Interviewer: The target is a cupin domain from Actinomycetes: MGRRISGGNSLEIWRLRLPPNTSVEGVPHAPGTNEHLLVAAGRLTAGPTNDPRELAAGDLLAFAGDAPHTYRTTKTAADVTVVIASPVQT

The starting binder is a nanobody, numbered sequentially along its chain: QVQLVESGGGSVQAGGSLRLSCAASGYTPSRPTVGWFRQAPGKEREGVAALLGSGRSRYYADSVKGRFTVSLDNAKNTVYLQMNSLKPEDTALYYCAAMTRVGTFDMSEKSFDYWGQGTQVTVSA

A model of the two together, with the target as the first chain:
Amino acid sequence: MGRRISGGNSLEIWRLRLPPNTSVEGVPHAPGTNEHLLVAAGRLTAGPTNDPRELAAGDLLAFAGDAPHTYRTTKTAADVTVVIASPVQT
Amino acid sequence: QVQLVESGGGSVQAGGSLRLSCAASGYTPSRPTVGWFRQAPGKEREGVAALLGSGRSRYYADSVKGRFTVSLDNAKNTVYLQMNSLKPEDTALYYCAAMTRVGTFDMSEKSFDYWGQGTQVTVSA
């Protein structure tokens, strides 16, 4: 007798309010994790540590969350929403 | 009641190192965001480092990045601030603080619900 168990994704939603002149070091999440970042206000550089992108209010970035990633502000603060979708493991 | 107790402050010469500890007790929920703040004489209190949520992401102000490292000893429920390459401008009263709200990170003082008493760090030239 067999039983198949099907999993969905777990979702983690963050609101990050970052002051100017700061950085966040994101460690890799579980394999297969995707991360979506929506900029509500301000500007920041974010994404994979090796290929970060400059973002402004209204921008959306999606990237693989299972590798090192970063968020960095310089002269302006930033307000962002981050959705982290990870595959559920058995 | 949540209680936070800092330790490890003291006097060192420029270029030296100190490790601050923030021992937490009295909270039952999952691990909060823990931040380190400092206040130098005549200045506003500023956030310098934090462990976000479950302690996997690390926040640093640019003024301390590369010199300070925040970490967690989960078994002891203690957050550390390792301070290397200290400069006289790092002289301040250092506080740990905790935010029990999850899913939000905001390094303003108002967002932190619990505060320690502070530990003095003095760096001489």
């Amino acid at each position: 007798m067999g039983r198949r168990i099907s999993g969905g994704n777990s979702l983690e939603i963050w609101r990050l309010r970052l002051p100017p002149n700061t950085s966040v070091e994101g460690v890799p999440h579980a394999p297969g994790t995707n991360e979506h970042l929506l900029v509500a206000a301000g500007r920041l550089t974010a994404g994979p540590t090796n290929d970060p992108r400059e973002l402004a209010a209204g921008d959306l970035l999606a990237f693989a969350g299972d590798a090192p990633h970063t968020y960095r502000t310089t002269k302006t603060a930033a307000d962002v929403t981050v959705v982290i979708a990870s595959p559920v493991q058995t | 009641q949540v209680q936070l107790v800092e330790s490890g402050g003291g006097s060192v010469q420029a270029g030296g190192s100190l490790r601050l500890s923030c021992a937490a007790s009295g909270y039952t929920p999952s691990r909060p965001t823990v931040g380190w703040f400092r206040q130098a004489p005549g200045k506003e209190r500023e956030g310098v480092a934090a462990l976000l949520g479950s302690g996997r992401s690390r926040y640093y102000a640019d003024s301390v990045k590369g010199r300070f490292t925040v970490s967690l000893d989960n078994a002891k429920n203690t957050v550390y601030l390792q301070m290397n390459s200290l400069k006289p401008e790092d002289t301040a009263l250092y506080y740990c603080a905790a935010m029990t709200r999850v899913g939000t990170f905001d390094m303003s003082e108002k967002s932190f619900d619990y505060w320690g008493q502070g530990t003095q760090v003095t760096v001489s030239a």

Where do they meet?

Designer: Along two stretches of the target, around R15 to P19 and N21 to V27. The binder's CDR3 makes backbone hydrogen bonds to the first, while CDR2 and the adjoining framework lie against the second. Every structure and outcome here is computed, and none is measured. Each trial is compared with the best design so far, the incumbent.

Interviewer: Trial 1 makes R58D and T104P. Binder R58 has a backbone hydrogen bond to target E25, and T104 grazes target W14 and R15. Does this variant enhance predicted binding?

Designer: No, it greatly reduces predicted binding, and no reliable pose emerges. Aspartate could repel E25, and proline could distort the CDR3 backbone, but the two effects can't be separated.

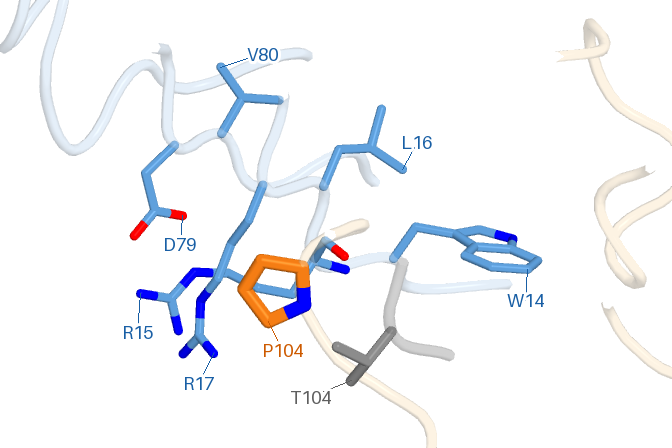
T104P laid onto the earlier pose near target W14, R15, L16 and R17, with the old side chain gray, the new one orange and target residues blue. Here and below, any dashes link polar atoms that lie close in one sampled model; the discussion ignores those that don't recur across predictions.

Interviewer: Binder Y59 rests on target P19, T22 and V24. Binder F105 lies against target L18 and pairs its backbone with R15 and R17. With Y59N and F105Y, how would the binder fare?

Designer: Likely far worse than the incumbent, with no dependable placement. Asparagine gives up a broad ring, and tyrosine brings a hydroxyl into greasy surroundings. Either might be responsible.

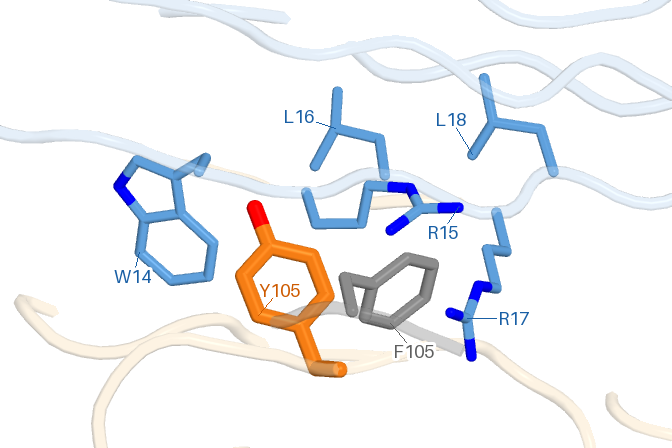
F105Y laid onto the earlier pose, beside target W14 through L18.

Interviewer: Trial 3 is S54R, at a CDR2 serine with no stable target contact. Is it likely to harm binding?

Designer: No, it is likely neutral, and the incumbent stays. The arginine finds no lasting partner either, which probably explains the indifference.

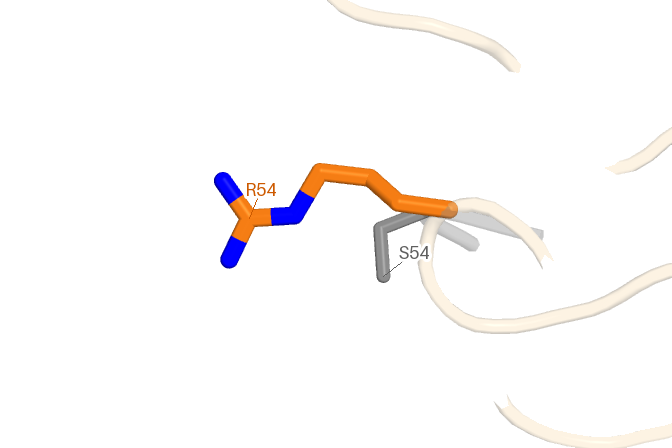
S54R, with no target residue close enough to draw.

Interviewer: F105S and D106V change the phenylalanine on target L18 and its neighbor, which forms a salt bridge with target R17. Do they reduce predicted affinity?

Designer: Yes, it seems to drop sharply, and the pose becomes uncertain. The pair removes both a large hydrophobic group and a complementary charge, so I can't divide the blame.

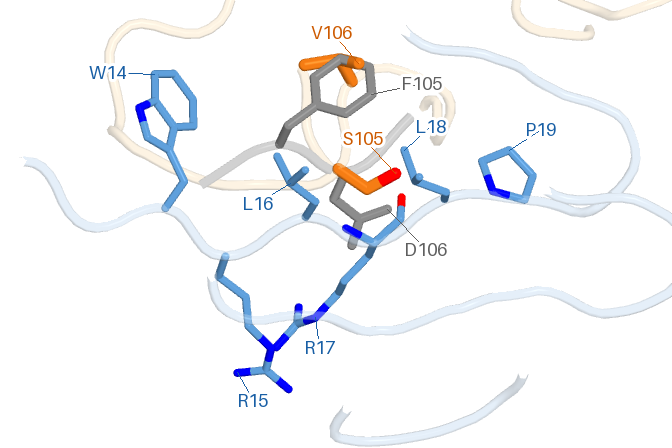
F105S and D106V laid onto the earlier pose, along target W14 through P19.

Interviewer: Binder L52, in CDR2, only brushes target W14 and L16. If we make L52N, do we lose predicted affinity?

Designer: Yes, it falls a long way, leaving no convincing pose. Such light contacts hardly explain that. The leucine may support its own loop, or a polar amide may sit badly beside those hydrophobic residues.

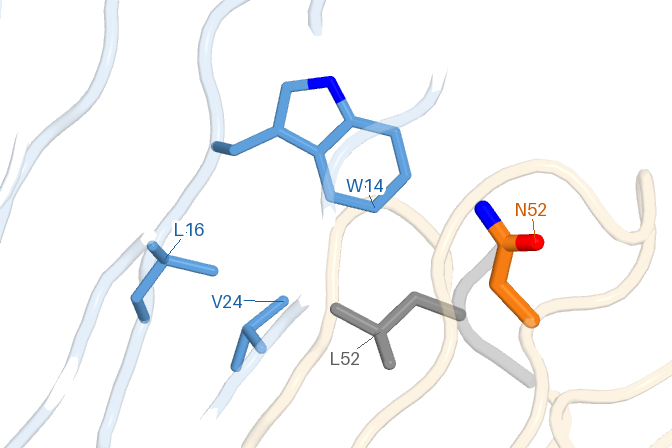
L52N near target W14, L16 and V24.

Interviewer: Trial 6 changes the arginine that hydrogen-bonds to target E25 through its backbone. Is R58H predicted to leave the target bound more firmly?

Designer: No, much less firmly, and the model can't settle on an arrangement. Histidine could make the same backbone bond, so the side chain evidently matters. Arginine's reach and positive charge plausibly suit the acidic E25.

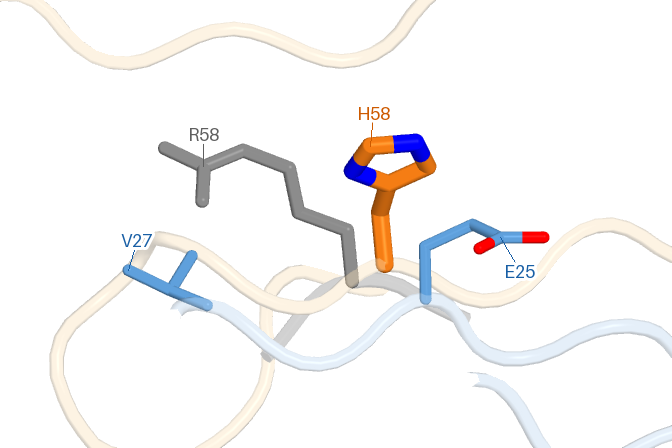
R58H beside target E25 and V27.

Interviewer: F105M alone replaces the binder's ring on target L18. Does it enhance modelled binding?

Designer: No, modelled binding is far weaker, with no trustworthy pose. Methionine is hydrophobic too, so greasiness appears insufficient. A flat, rigid ring may be what fits against this strand.

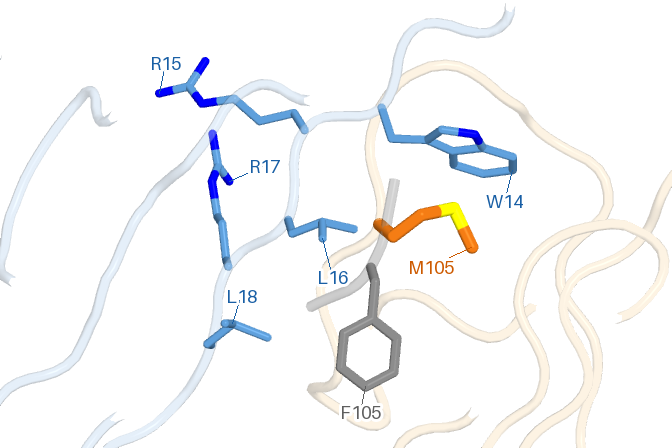
F105M facing target W14 through L18.

Interviewer: Trial 8 combines L52I, at the light contact with target W14 and L16, and Y59H, over target P19, T22 and V24. How would that binder compare?

Designer: Likely much worse than the incumbent, and its position is unresolved. Isoleucine branches closer to the backbone, while histidine is smaller and more polar than tyrosine. Either could upset the fit, conservative as both look.

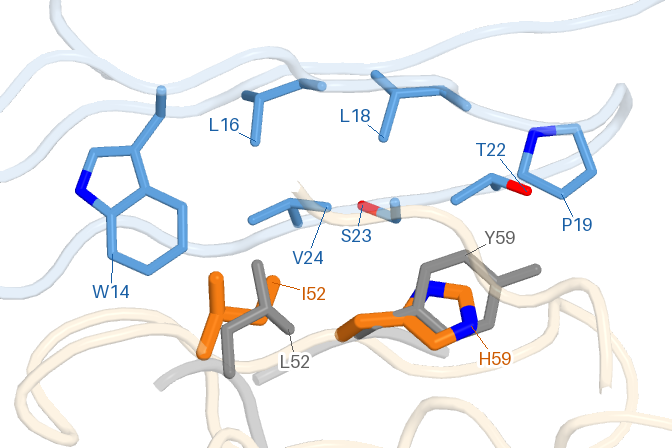
L52I and Y59H near target W14, L16, P19, T22 and V24.

Interviewer: What about F105L and D106Y, replacing the ring on target L18 and the salt bridge to target R17? Are they likely to harm binding?

Designer: Yes, likely very harmful, with no firm pose. Leucine lacks the flat face and tyrosine lacks the negative charge. Since they change together, this doesn't establish that D106 is essential.

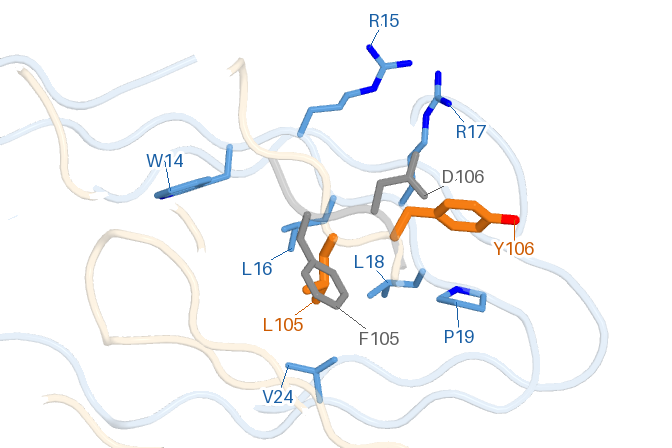
F105L and D106Y near target W14 through P19 and V24.

Interviewer: Binder R56 leans on target V27, and Y59 covers target P19, T22 and V24. Do R56H and Y59N reduce predicted affinity?

Designer: Yes, it seems to fall steeply, and no credible complex forms in the model. Y59N has now appeared in two such variants, making the lost ring a suspect, though each had another mutation.

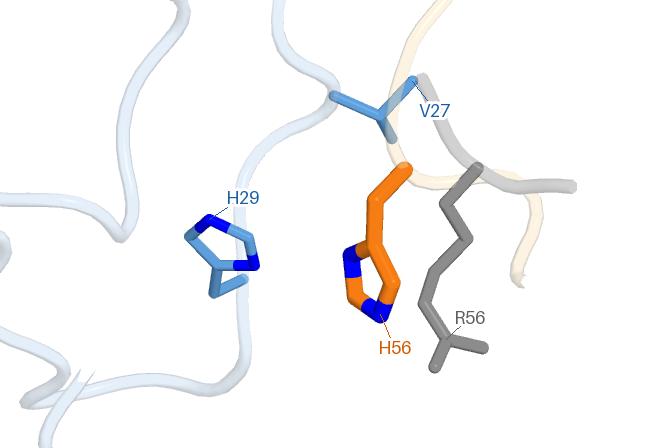
R56H near target V27 and H29.

Interviewer: Trial 11 puts a charge where the binder's phenylalanine meets target L18. With F105R, do we lose predicted affinity?

Designer: Yes, heavily, and the pose is again uncertain. Arginine loses the ring and brings positive charge near target R15 and R17. Given the methionine result, losing the ring may be enough.

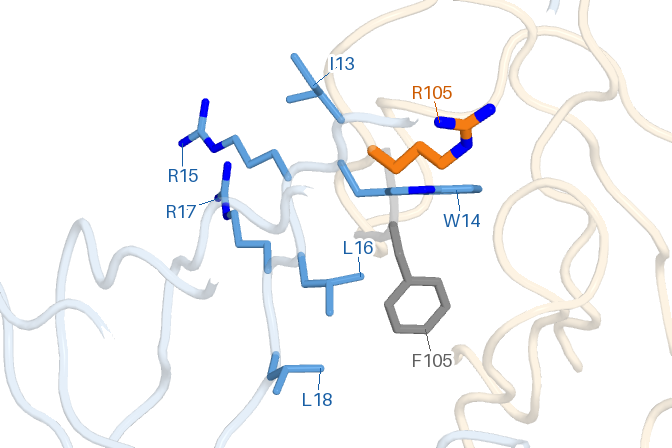
F105R alongside target I13 through L18.

Interviewer: R58V and F105L alter the binder's contacts with target E25 and with R15, R17 and L18. Is the target expected to be held more firmly?

Designer: No, far less firmly, with no reliable placement. Both positions have already proved sensitive to single mutations, so either loss could account for it.

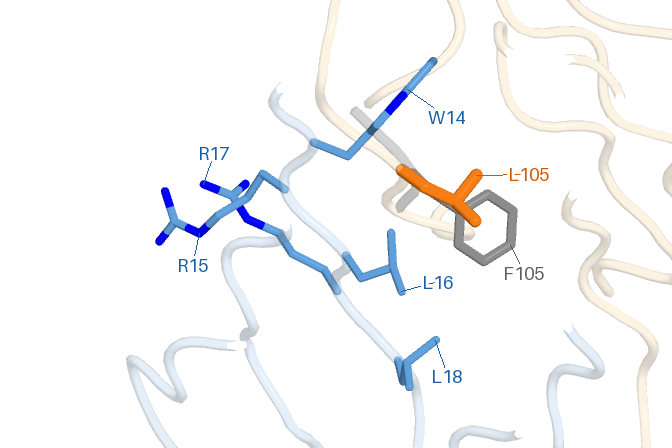
F105L next to target W14 through L18.

Interviewer: Trial 13 makes R56G, at the contact with target V27, and T104V, where the binder grazes target W14 and R15. Does it enhance predicted binding?

Designer: Yes, it does, and this becomes the incumbent with both mutations carried forward. G56 only skims V27, V104 still just grazes W14 and R15, and binder M107 loses its packing on target P19. The contacts therefore don't explain the gain. Glycine may relax the CDR2 turn, or valine may favor an extended CDR3 backbone, but neither is tested alone.

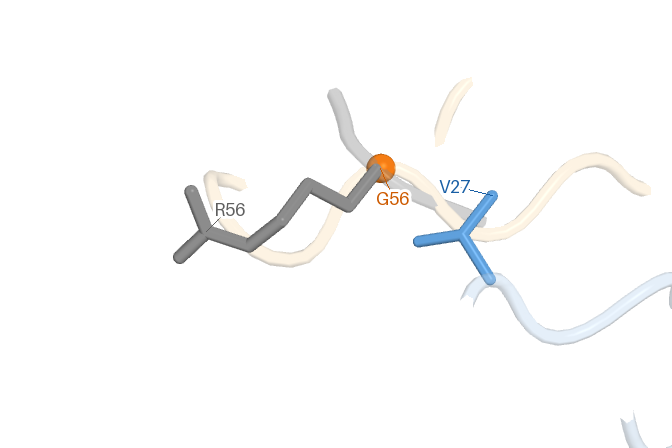
R56G beside target V27.

Interviewer: The new V104 has little contact with target W14 and R15. Were the binder to carry V104L, how would it fare?

Designer: Likely on par with the incumbent, so valine stays. Leucine does pack against target R15 and R17. Those side chains are long and flexible, and leaning on them may be worth little.

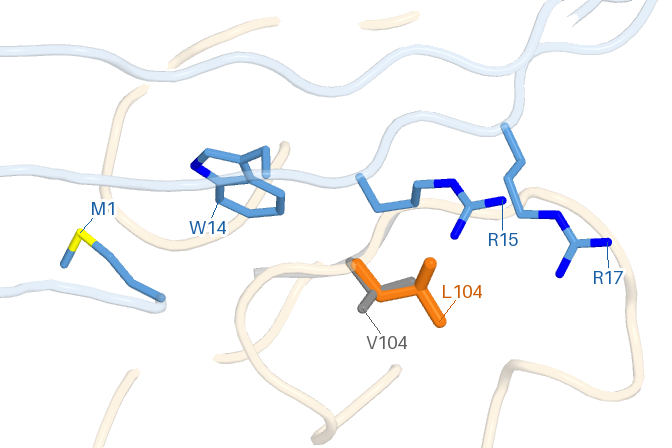
V104L near target M1, W14, R15 and R17.

Interviewer: In CDR1, binder T33 just reaches target W14. Is T33V likely to harm binding?

Designer: No, it is likely neutral, and it isn't kept. Valine packs on W14, and binder R31 gains contact with target E12 and W14, plus a hydrogen bond to the I13 backbone. These may be peripheral or offset by rearrangement. More contacts need not mean better predicted binding.

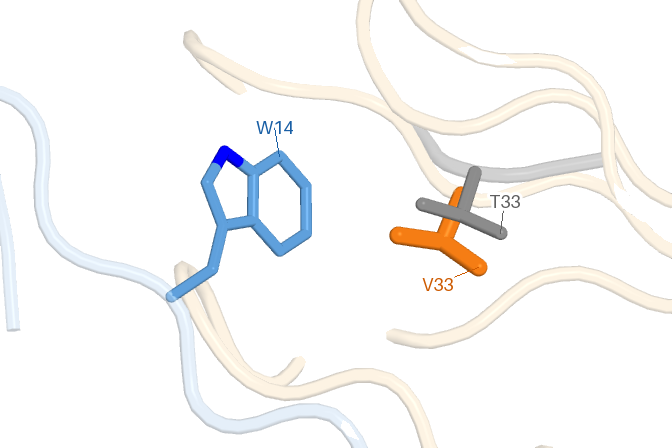
T33V beside target W14.

Interviewer: Trial 16 is G55M, at a CDR2 glycine that faintly touches target V27. Does it reduce predicted affinity?

Designer: No, affinity seems to increase, and the variant becomes the incumbent. Methionine nestles among target W14, L16, Y71 and I84, and binder L52 now packs on W14. The likely reason is that a flexible, nonpolar side chain fills a hydrophobic hollow that glycine left empty.

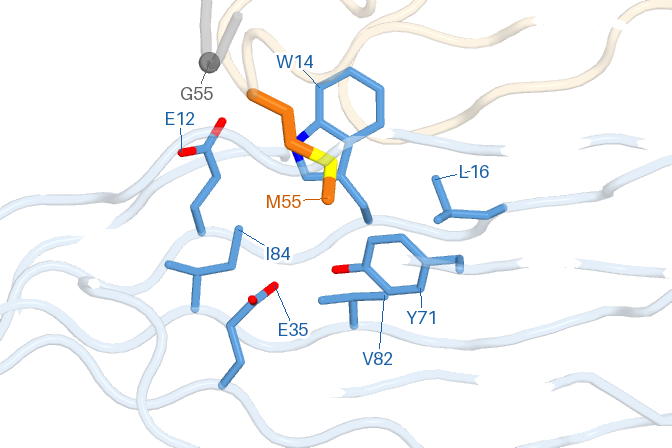
G55M among target E12, W14, L16, E35, Y71, V82 and I84.

Interviewer: In this incumbent, binder S54 hydrogen-bonds to target E12, and M55 sits against W14, L16, Y71 and I84. If we make S54H and M55W, do we lose predicted affinity?

Designer: Yes, it falls, so neither is kept. Tryptophan retains methionine's partners, adds target V82 and H29, and hydrogen-bonds to H29. Binder Y59 also reaches target L18. But H54 loses the hydrogen bond and hardly meets E12. That loss, or crowding by the rigid tryptophan, could outweigh the additions.

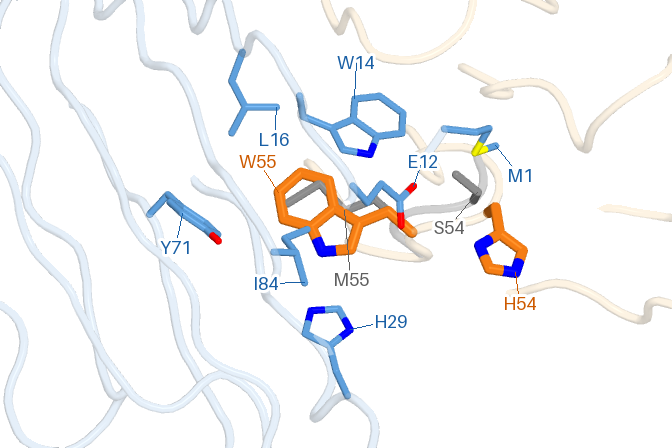
S54H and M55W near target E12, W14, L16, H29, Y71 and I84.

Interviewer: Which design comes out best overall?

Designer: The one from trial 16, carrying G55M, R56G and T104V. It is predicted to bind far better than the start, with a confidently modelled interface: QVQLVESGGGSVQAGGSLRLSCAASGYTPSRPTVGWFRQAPGKEREGVAALLGSMGSRYYADSVKGRFTVSLDNAKNTVYLQMNSLKPEDTALYYCAAMTRVGVFDMSEKSFDYWGQGTQVTVSA

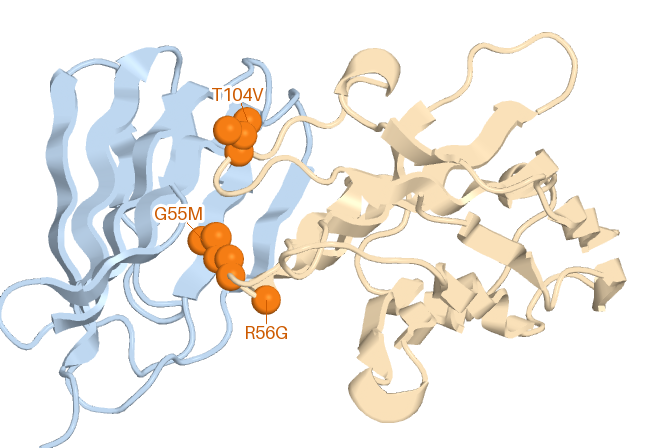
The final complex, with the target pale blue, the binder pale orange and the side chains changed from the start as orange spheres.

Interviewer: What does this target want from a binder?

Designer: The predictions favor backbone pairing along both stretches. Binder G103 and F105 bond to target R15, with F105 also bonding to R17, while binder R58, Y60 and D62 bond to target E25, S23 and N21 respectively.

Among side chains, they favor phenylalanine at 105, which finally covers target W14, L16 and L18, and arginine at 58, which finally forms a salt bridge with E25. They favor leucine at 52 against W14, and a flexible hydrophobic residue at 55, such as methionine, in the hollow lined by W14, L16, Y71 and I84. Binder Y59 over P19, T22 and V24, D106 by R17, and S54 bonded to E12 look worth keeping, though their losses come only in paired mutations. Glycine at 56 and valine at 104 are favored as a pair, with leucine also tolerated at 104.

The predictions argue against replacing F105 or R58, putting a polar residue at 52, or enlarging 54 and 55 together. Extra contacts at the margins bring no predicted gain, whereas filling the hydrophobic hollow does.